# Nanobody design against a CdiI immunity protein domain-containing protein from Micromonosporaceae

Target sequence: MTDIGSSGLPESLRARIAERSALSPIDKVRALLHGYVHDADSFDEVREELRDTAETSTLFLEQYLVALETILSEPQPEGTLLRLVAGDGNRGLDDPTDASAAAYLRRLLETLRSVIASAKG

Starting nanobody (both chains numbered sequentially): QVKLQESGGGLVQPGGSLRLSCASSVPLSSLYINGWYRQAPGKQRELVAGINSSGRTEYADSVKGRFTISRDDAKNTVFLQMNSLTTEDTAVYYCNAYDLRYHRLKMYWGQGTQVTVSS

The two are predicted to dock like this:
């Protein structure tokens, strides 16, 4: 891992990191879905892109992990999870329900845990 | 799959100038920040200059007034004009980019180009 923390990050990048770190859990999950899922051709591609990101930084991935844990552990308004996965994630679910969307998000959560753990080992 | 390739390094006398180029395999508009870093023997890699997608620049204090970062979006190339070089500028210079598209944070690095300032 290239350590650029001691060499510093550009000031504009630090500001952008702070902005994204302040997003709500729902908005963080939306960002995760837009960033890794929306245009992916397969879940293997999602996993590989997450792994590639983790080799550079786990900062946002760790935040996405916490955000997923939060929204899956709390009641959500009806349709919220479905809109996230089908809309923001652009995933056509065979059974378009909140339960099916939750299952997809749990798969994504498990993948994030694995990728982050591997990067920290 | 972003690839960055530096060129323009070499040997130069103190007080001389060099212009480094960093060619990108993707449009610069798809990257958030481009930067130049350098690493001298026995030292940590340090930020020299950065330029974001809106053209805003920043510089290390040690190079302000001597170095200029710029970009040419049509050529997918970022430049570092280095003037009034001193032996303390001797280092391997690395181009990098930060990709923030689609709510990701990825960093990409070139292979580096040697700059040697010696009398």
């Amino acid at each position: 891992m290239t350590d650029i923390g001691s060499s510093g990050l550009p000031e504009s990048l630090r500001a952008r990191i702070a902005e994204r770190s302040a997003l709500s859990p729902i908005d963080k999950v939306r960002a995760l879905l837009h960033g890794y899922v929306h245009d992916a051709d397969s879940f293997d591609e999602v996993r590989e892109e997450l792994r590639d990101t983790a080799e550079t930084s786990t900062l946002f991935l760790e935040q996405y992990l916490v955000a997923l844990e939060t929204i899956l552990s709390e009641p959500q308004p009806e349709g919220t999870l479905l809109r996230l996965v089908a809309g923001d994630g652009n995933r056509g679910l065979d059974d378009p329900t909140d339960a099916s969307a939750a299952a997809y998000l749990r798969r994504l959560l498990e993948t994030l845990r694995s990728v982050i753990a591997s990067a920290k080992g | 799959q972003v690839k960055l390739q530096e060129s323009g390094g070499g040997l130069v006398q103190p007080g001389g100038s060099l212009r480094l180029s960093c060619a990108s395999s993707v449009p610069l508009s798809s990257l958030y920040i481009n930067g130049w870093y350098r690493q001298a023997p026995g030292k940590q890699r340090e930020l020299v200059a950065g330029i974001n997608s809106s053209g805003r620049t920043e510089y290390a204090d040690s190079v302000k007034g001597r170095f200029t970062i710029s970009r040419d979006d049509a050529k997918n190339t970022v430049f570092l004009q280095m003037n009034s070089l001193t032996t303390e500028d001797t280092a391997v210079y690395y181009c990098n980019a930060y990709d923030l598209r689609y709510h990701r944070l990825k960093m990409y690095w070139g292979q580096g180009t040697q700059v040697t300032v010696s009398s």

All structures and binding outcomes here are model predictions, and experiments might show otherwise.

## Round 1

The binder's Tyr32 rests on target Arg16, Tyr98 on Leu9, Pro10 and Leu13, and Leu100 on Leu13 and Arg16. True or false: relative to the starting parent, Tyr32Phe, Tyr98Asn and Leu100Arg together would favor binding?

False; they are predicted to disfavor it. No reliable pose emerges. Losing two hydrophobic side chains near target Leu13 may be responsible, but the effects cannot be separated.

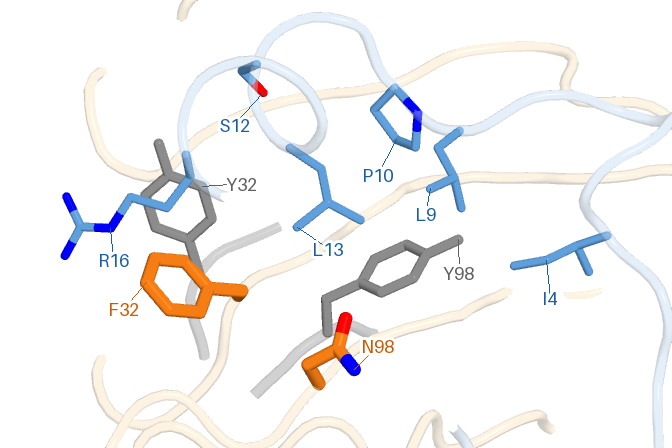
Tyr98Asn and Tyr32Phe overlaid on the parent's pose near target Pro10, Leu13 and Arg16, with old side chains gray, new ones orange and target residues blue. These views use one predicted model apiece and draw its polar contacts as dashes; the text follows the consensus of the predictions, so the two can differ.

## Round 2

Besides its side-chain contacts, binder Leu100 in CDR3 makes a backbone hydrogen bond to target Arg20. Is Leu100Pro better, worse or a tie?

Worse, by prediction, with its placement uncertain. Proline restricts the backbone and may distort the loop.

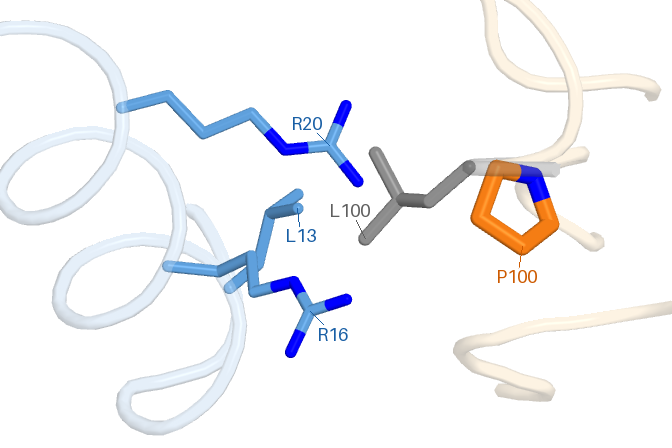
Leu100Pro overlaid on the parent's pose near target Leu13, Arg16 and Arg20.

## Round 3

Binder Leu105, also in CDR3, lies against target Phe60. Is Leu105Gln worth synthesizing for tighter binding?

No, it is expected to bind worse, and it docks without confidence. A polar amide probably suits the aromatic surface less well than leucine.

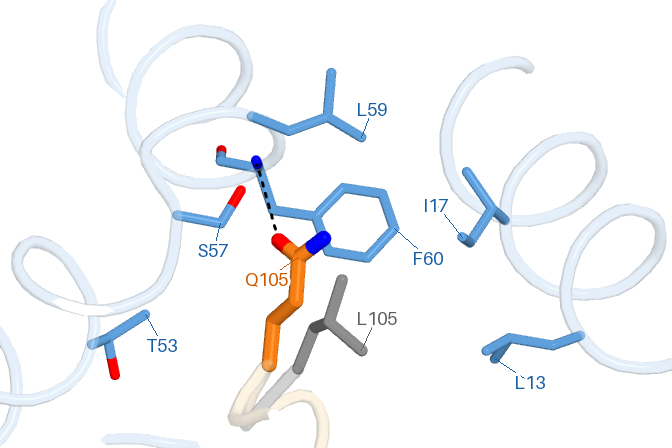
Leu105Gln near target Leu13, Ile17 and Phe60.

## Round 4

Binder Ile33 in CDR1 touches target Pro10 and Leu13, while Leu105 meets Phe60. Do Ile33Phe and Leu105Ala raise, lower or preserve binding?

They lower predicted binding, leaving no dependable pose. Phenylalanine may crowd its site, alanine may leave a gap, or both.

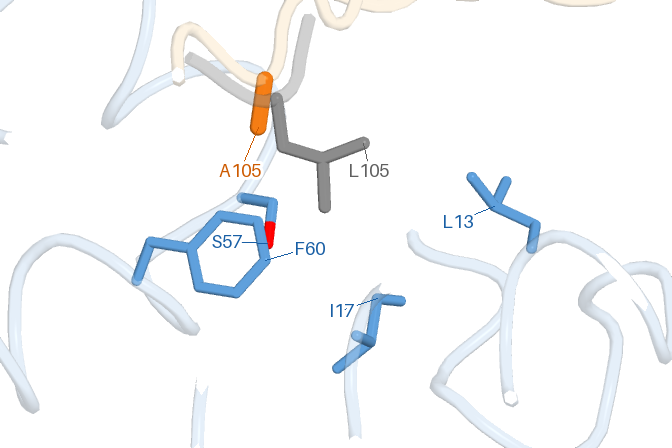
Leu105Ala near target Leu13, Ile17 and Phe60.

## Round 5

Binder Tyr32 contacts target Arg16, and Tyr102 lies on Gly35, joined by a backbone hydrogen bond. True or false: Tyr32Trp with Tyr102Leu would favor binding?

False; the modelled pair disfavors it. With two changes and no trustworthy pose, the cause is unclear.

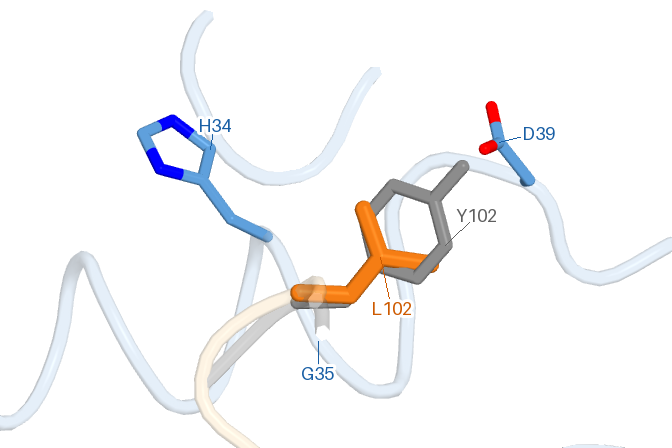
Tyr102Leu near target His34 and Gly35.

## Round 6

Binder Arg104 touches target Gly35 and Tyr36, hydrogen-bonds to the Gly35 backbone and forms a salt bridge with Glu49. Leu105 meets Phe60. Is Arg104Leu with Leu105Ser better, worse or a tie?

Worse in the prediction, with no settled pose. The pair removes both a positive charge and a hydrophobic contact, and either could matter.

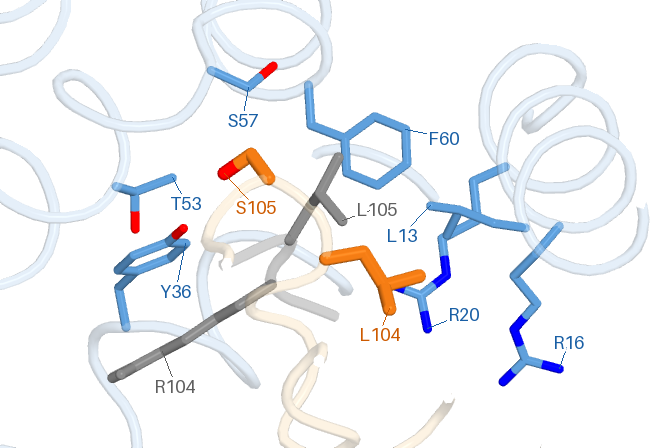
Arg104Leu and Leu105Ser overlaid on the parent's pose near target Tyr36 and Phe60.

## Round 7

Binder Tyr32 leans on target Arg16, whereas Arg101 has no consistent contact. Is Tyr32Phe with Arg101Asn worth synthesizing?

Likely yes: predicted binding improves, and this becomes the parent. Phe32 settles on target Ser12 and Leu13, Asn101 only grazes Arg16 and Phe60, and Leu100 trades Leu13 for Phe60. Removing a positive charge near target Arg16 may help, as may the less polar ring. Tyr32Phe also appears in round 1, so it guarantees no gain.

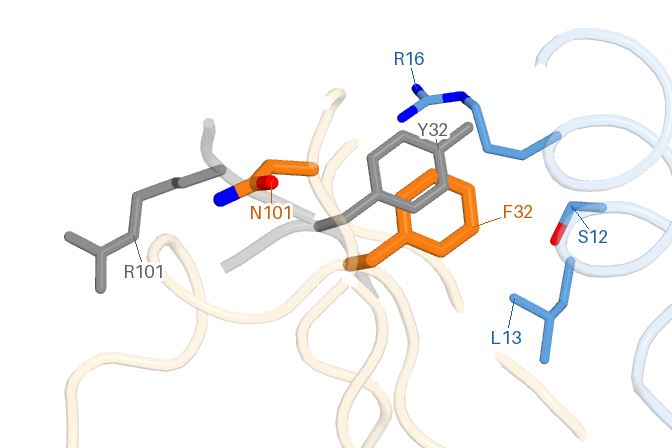
Tyr32Phe and Arg101Asn near target Ser12, Leu13 and Arg16.

## Round 8

In this parent, Phe32 covers target Ser12 and Leu13, and Leu105 touches Ser57. Do Phe32Met and Leu105His raise, lower or preserve binding?

They lower it sharply in the model, and no convincing pose forms. Histidine's polarity may suit position 105 poorly, though losing the ring at 32 could contribute.

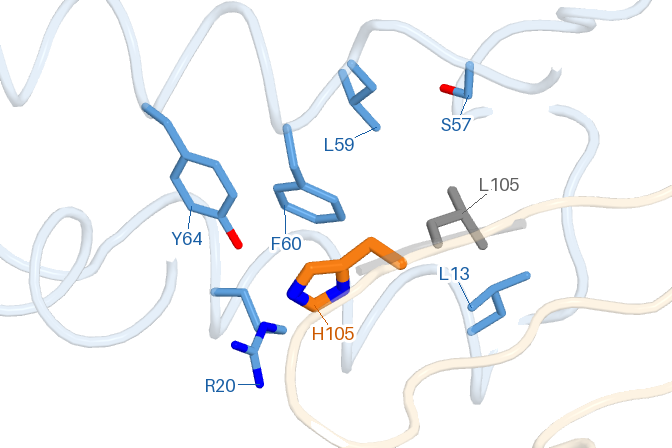
Leu105His near target Ser57, Leu59 and Phe60.

## Round 9

Binder Tyr98 in CDR3 spans target Leu9, Pro10 and Leu13. True or false: Tyr98Leu would favor binding?

False; computed binding weakens and the pose is uncertain. Leucine is hydrophobic too, so this patch seems to prefer tyrosine's broad ring or longer reach.

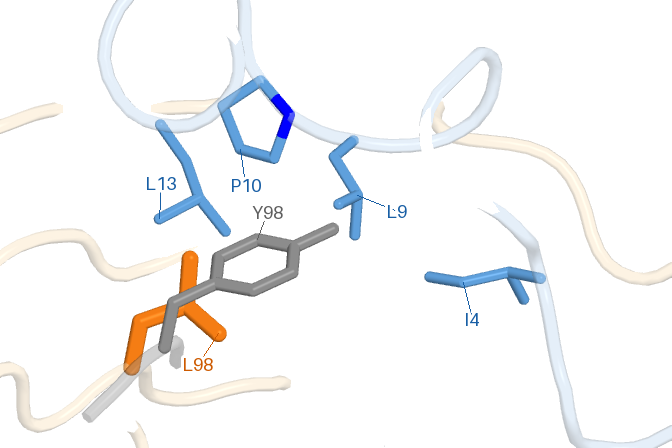
Tyr98Leu near target Leu9, Pro10 and Leu13.

## Round 10

Binder Tyr102 now lies against target Arg20 and hydrogen-bonds to it through its backbone. Is Tyr102Pro better, worse or a tie?

A predicted tie, so the parent stays. Pro102 merely brushes target Arg16, Arg20 and Phe60. Leu105 gains Leu59, while Leu100 loses Arg16 and Phe60. These shifts may offset one another, and the tyrosine ring appears dispensable.

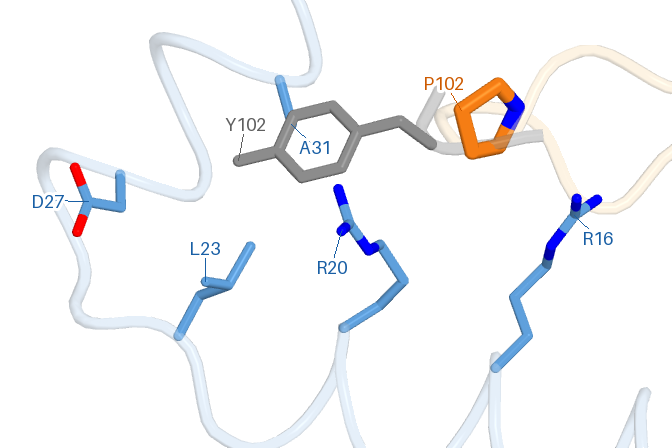
Tyr102Pro near target Arg16, Arg20 and Ala31.

## Round 11

Binder Glu58 in CDR2 touches target Pro10 and Glu11 and hydrogen-bonds to the Glu11 backbone. Lys106 touches Thr53 and forms a salt bridge with Asp52. Is Glu58Val with Lys106Arg worth synthesizing?

No, it is predicted to bind far worse, without a credible pose. Valine's side chain cannot hydrogen-bond, whereas arginine keeps the charge, making position 58 the likelier, though unproven, cause.

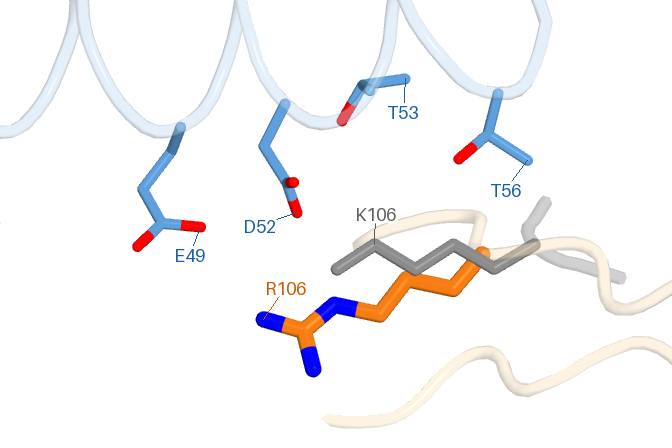
Lys106Arg near target Glu49, Asp52 and Thr53.

## Round 12

Binder Glu58 still reaches target Pro10 and the Glu11 backbone. Does Glu58Asp alone raise, lower or preserve binding?

It lowers modelled binding, and placement is unreliable. The shorter acid may reach the backbone less easily in this parent.

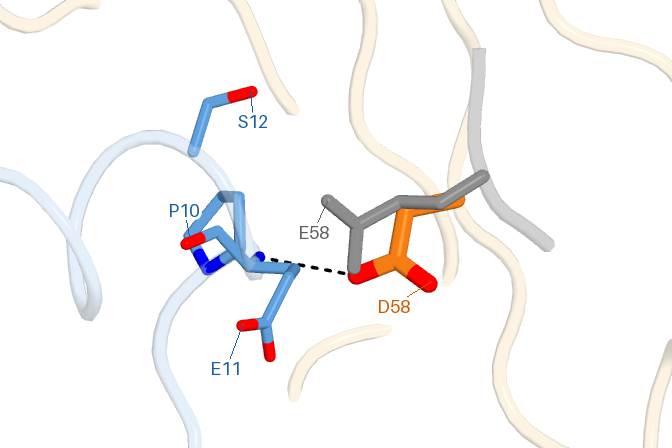
Glu58Asp near target Pro10, Glu11 and Ser12.

## Round 13

Binder Tyr102 remains against target Arg20. True or false: Tyr102Trp would favor binding?

False; predicted binding falls. Trp102 makes only glancing contact with target His34 and Gly35 and loses Arg20, suggesting that the larger ring fits poorly.

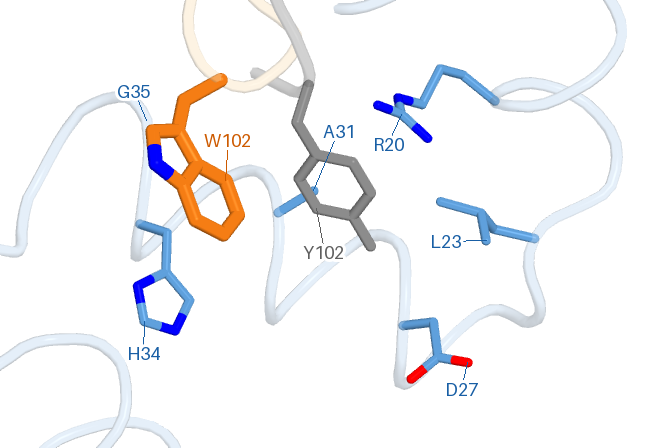
Tyr102Trp near target Arg20, His34 and Gly35.

## Round 14

Binder Tyr102 meets target Arg20. Its neighbor His103 touches Ala31, His34 and Gly35 and hydrogen-bonds to Ala31 and Tyr64. Is Tyr102Pro with His103Asp better, worse or a tie?

Better, by prediction, making this the parent. Asp103 forms a salt bridge with target Arg20, and backbone hydrogen bonds persist from Pro102 to Arg20 and Asp103 to Tyr64. Leu105 gains Ile17 and Leu59, although Tyr98 loses Pro10 and Leu100 loses side-chain contact with Arg16 and Phe60. Since Tyr102Pro alone ties, the gain points to Asp103 and probably its charge pairing, at least alongside proline.

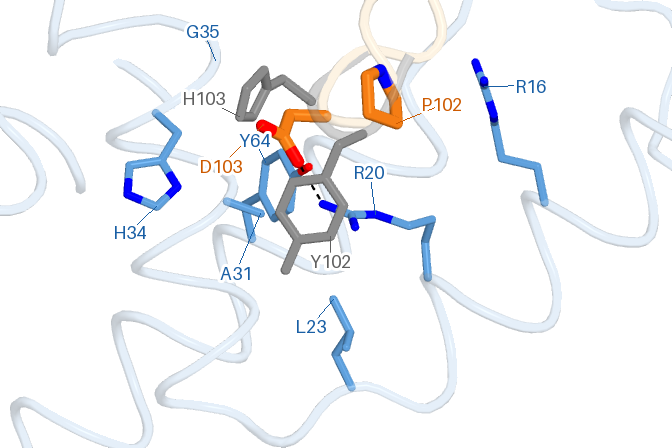
His103Asp and Tyr102Pro near target Arg20, Ala31 and Tyr64.

## Round 15

Binder Ile33 now touches just target Pro10. Is Ile33Val worth synthesizing?

Likely yes: it is expected to bind better and becomes the parent. Val33 retains Pro10, so the contacts do not explain the gain, though a smaller side chain may fit more comfortably.

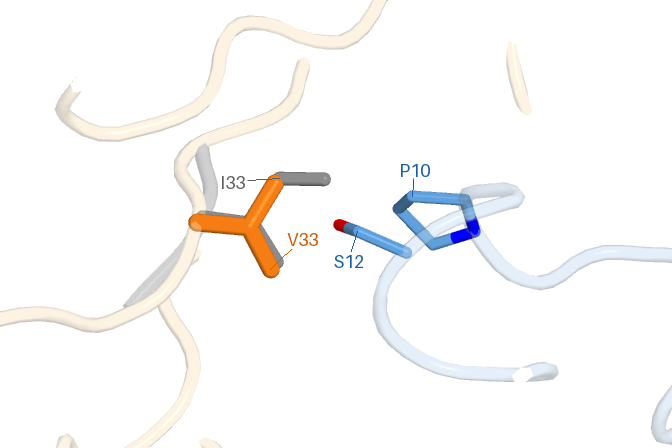
Ile33Val near target Pro10 and Ser12.

## Round 16

Binder Ser30 in CDR1 has no lasting contact, Glu58 meets target Pro10 and the Glu11 backbone, and Met107 in CDR3 rests on Thr56. Do Ser30Thr, Glu58Asp and Met107Ala raise, lower or preserve binding?

They raise predicted binding and are kept. Thr30 makes no lasting contact either, Asp58 retains its hydrogen bond and adds packing against Glu11, and Ala107's backbone hydrogen-bonds to Thr56. Binder Leu47 gains Leu9 and Pro102 gains packing on Arg20, while Tyr37 loses its bond to Gly8 and Leu105 loses Leu13. No single replacement earns the credit. Glu58Asp fares worse in round 12, so it either depends on context or is outweighed here.

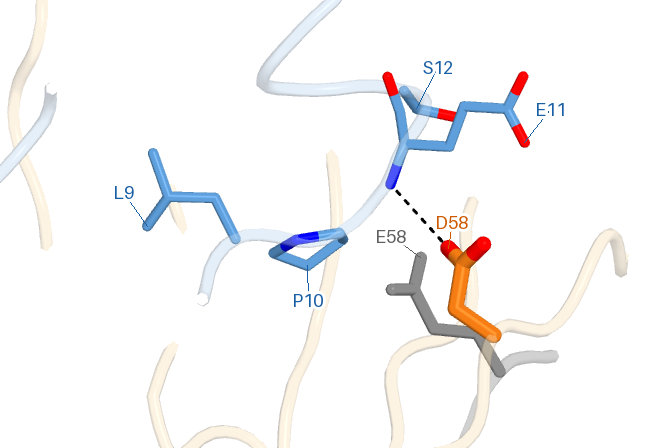
Glu58Asp near target Pro10, Glu11 and Ser12.

## What this target wants

The best design carries Ser30Thr, Tyr32Phe, Ile33Val, Glu58Asp, Arg101Asn, Tyr102Pro, His103Asp and Met107Ala. It is predicted to bind far better than the start, with a confidently modelled interface.

Its sequence: QVKLQESGGGLVQPGGSLRLSCASSVPLSTLFVNGWYRQAPGKQRELVAGINSSGRTDYADSVKGRFTISRDDAKNTVFLQMNSLTTEDTAVYYCNAYDLNPDRLKAYWGQGTQVTVSS

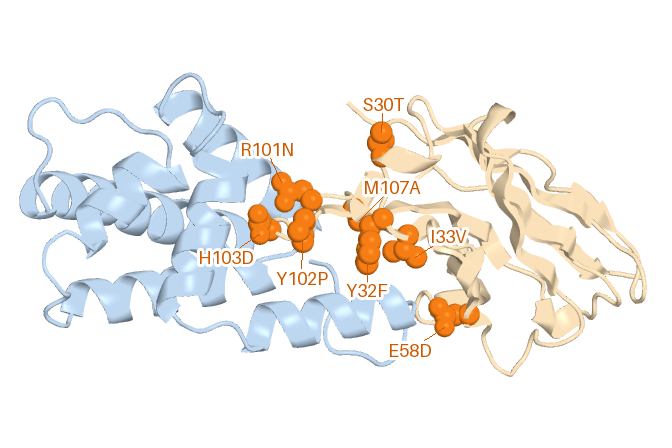
The final complex, with the target pale blue, the binder pale orange and changed side chains as orange spheres.

The predictions favor hydrophobic cover for target Pro10 and Leu13: aromatic rings at binder positions 32 and 98, a small branched residue at 33, and framework Leu47. They also favor leucine at 105, which ends up among target Ile4, Ile17, Ser57, Leu59 and Phe60. Every variant replacing it fares worse, though only glutamine is tested alone.

The favored designs also pair charges: binder Asp103 with target Arg20, Arg104 with Glu49, and Lys106 with Asp52. An acid at 58 bonds to the target's Glu11 backbone, while the binder's backbone at 99, 100, 102, 103 and 107 engages Arg16, Arg20, Tyr64 and Thr56.

The predictions argue against proline at 100, tryptophan at 102, leucine at 98 and polar residues at 105. Evidence against bulk at 33 or valine at 58 is weaker, because it comes only from combined replacements.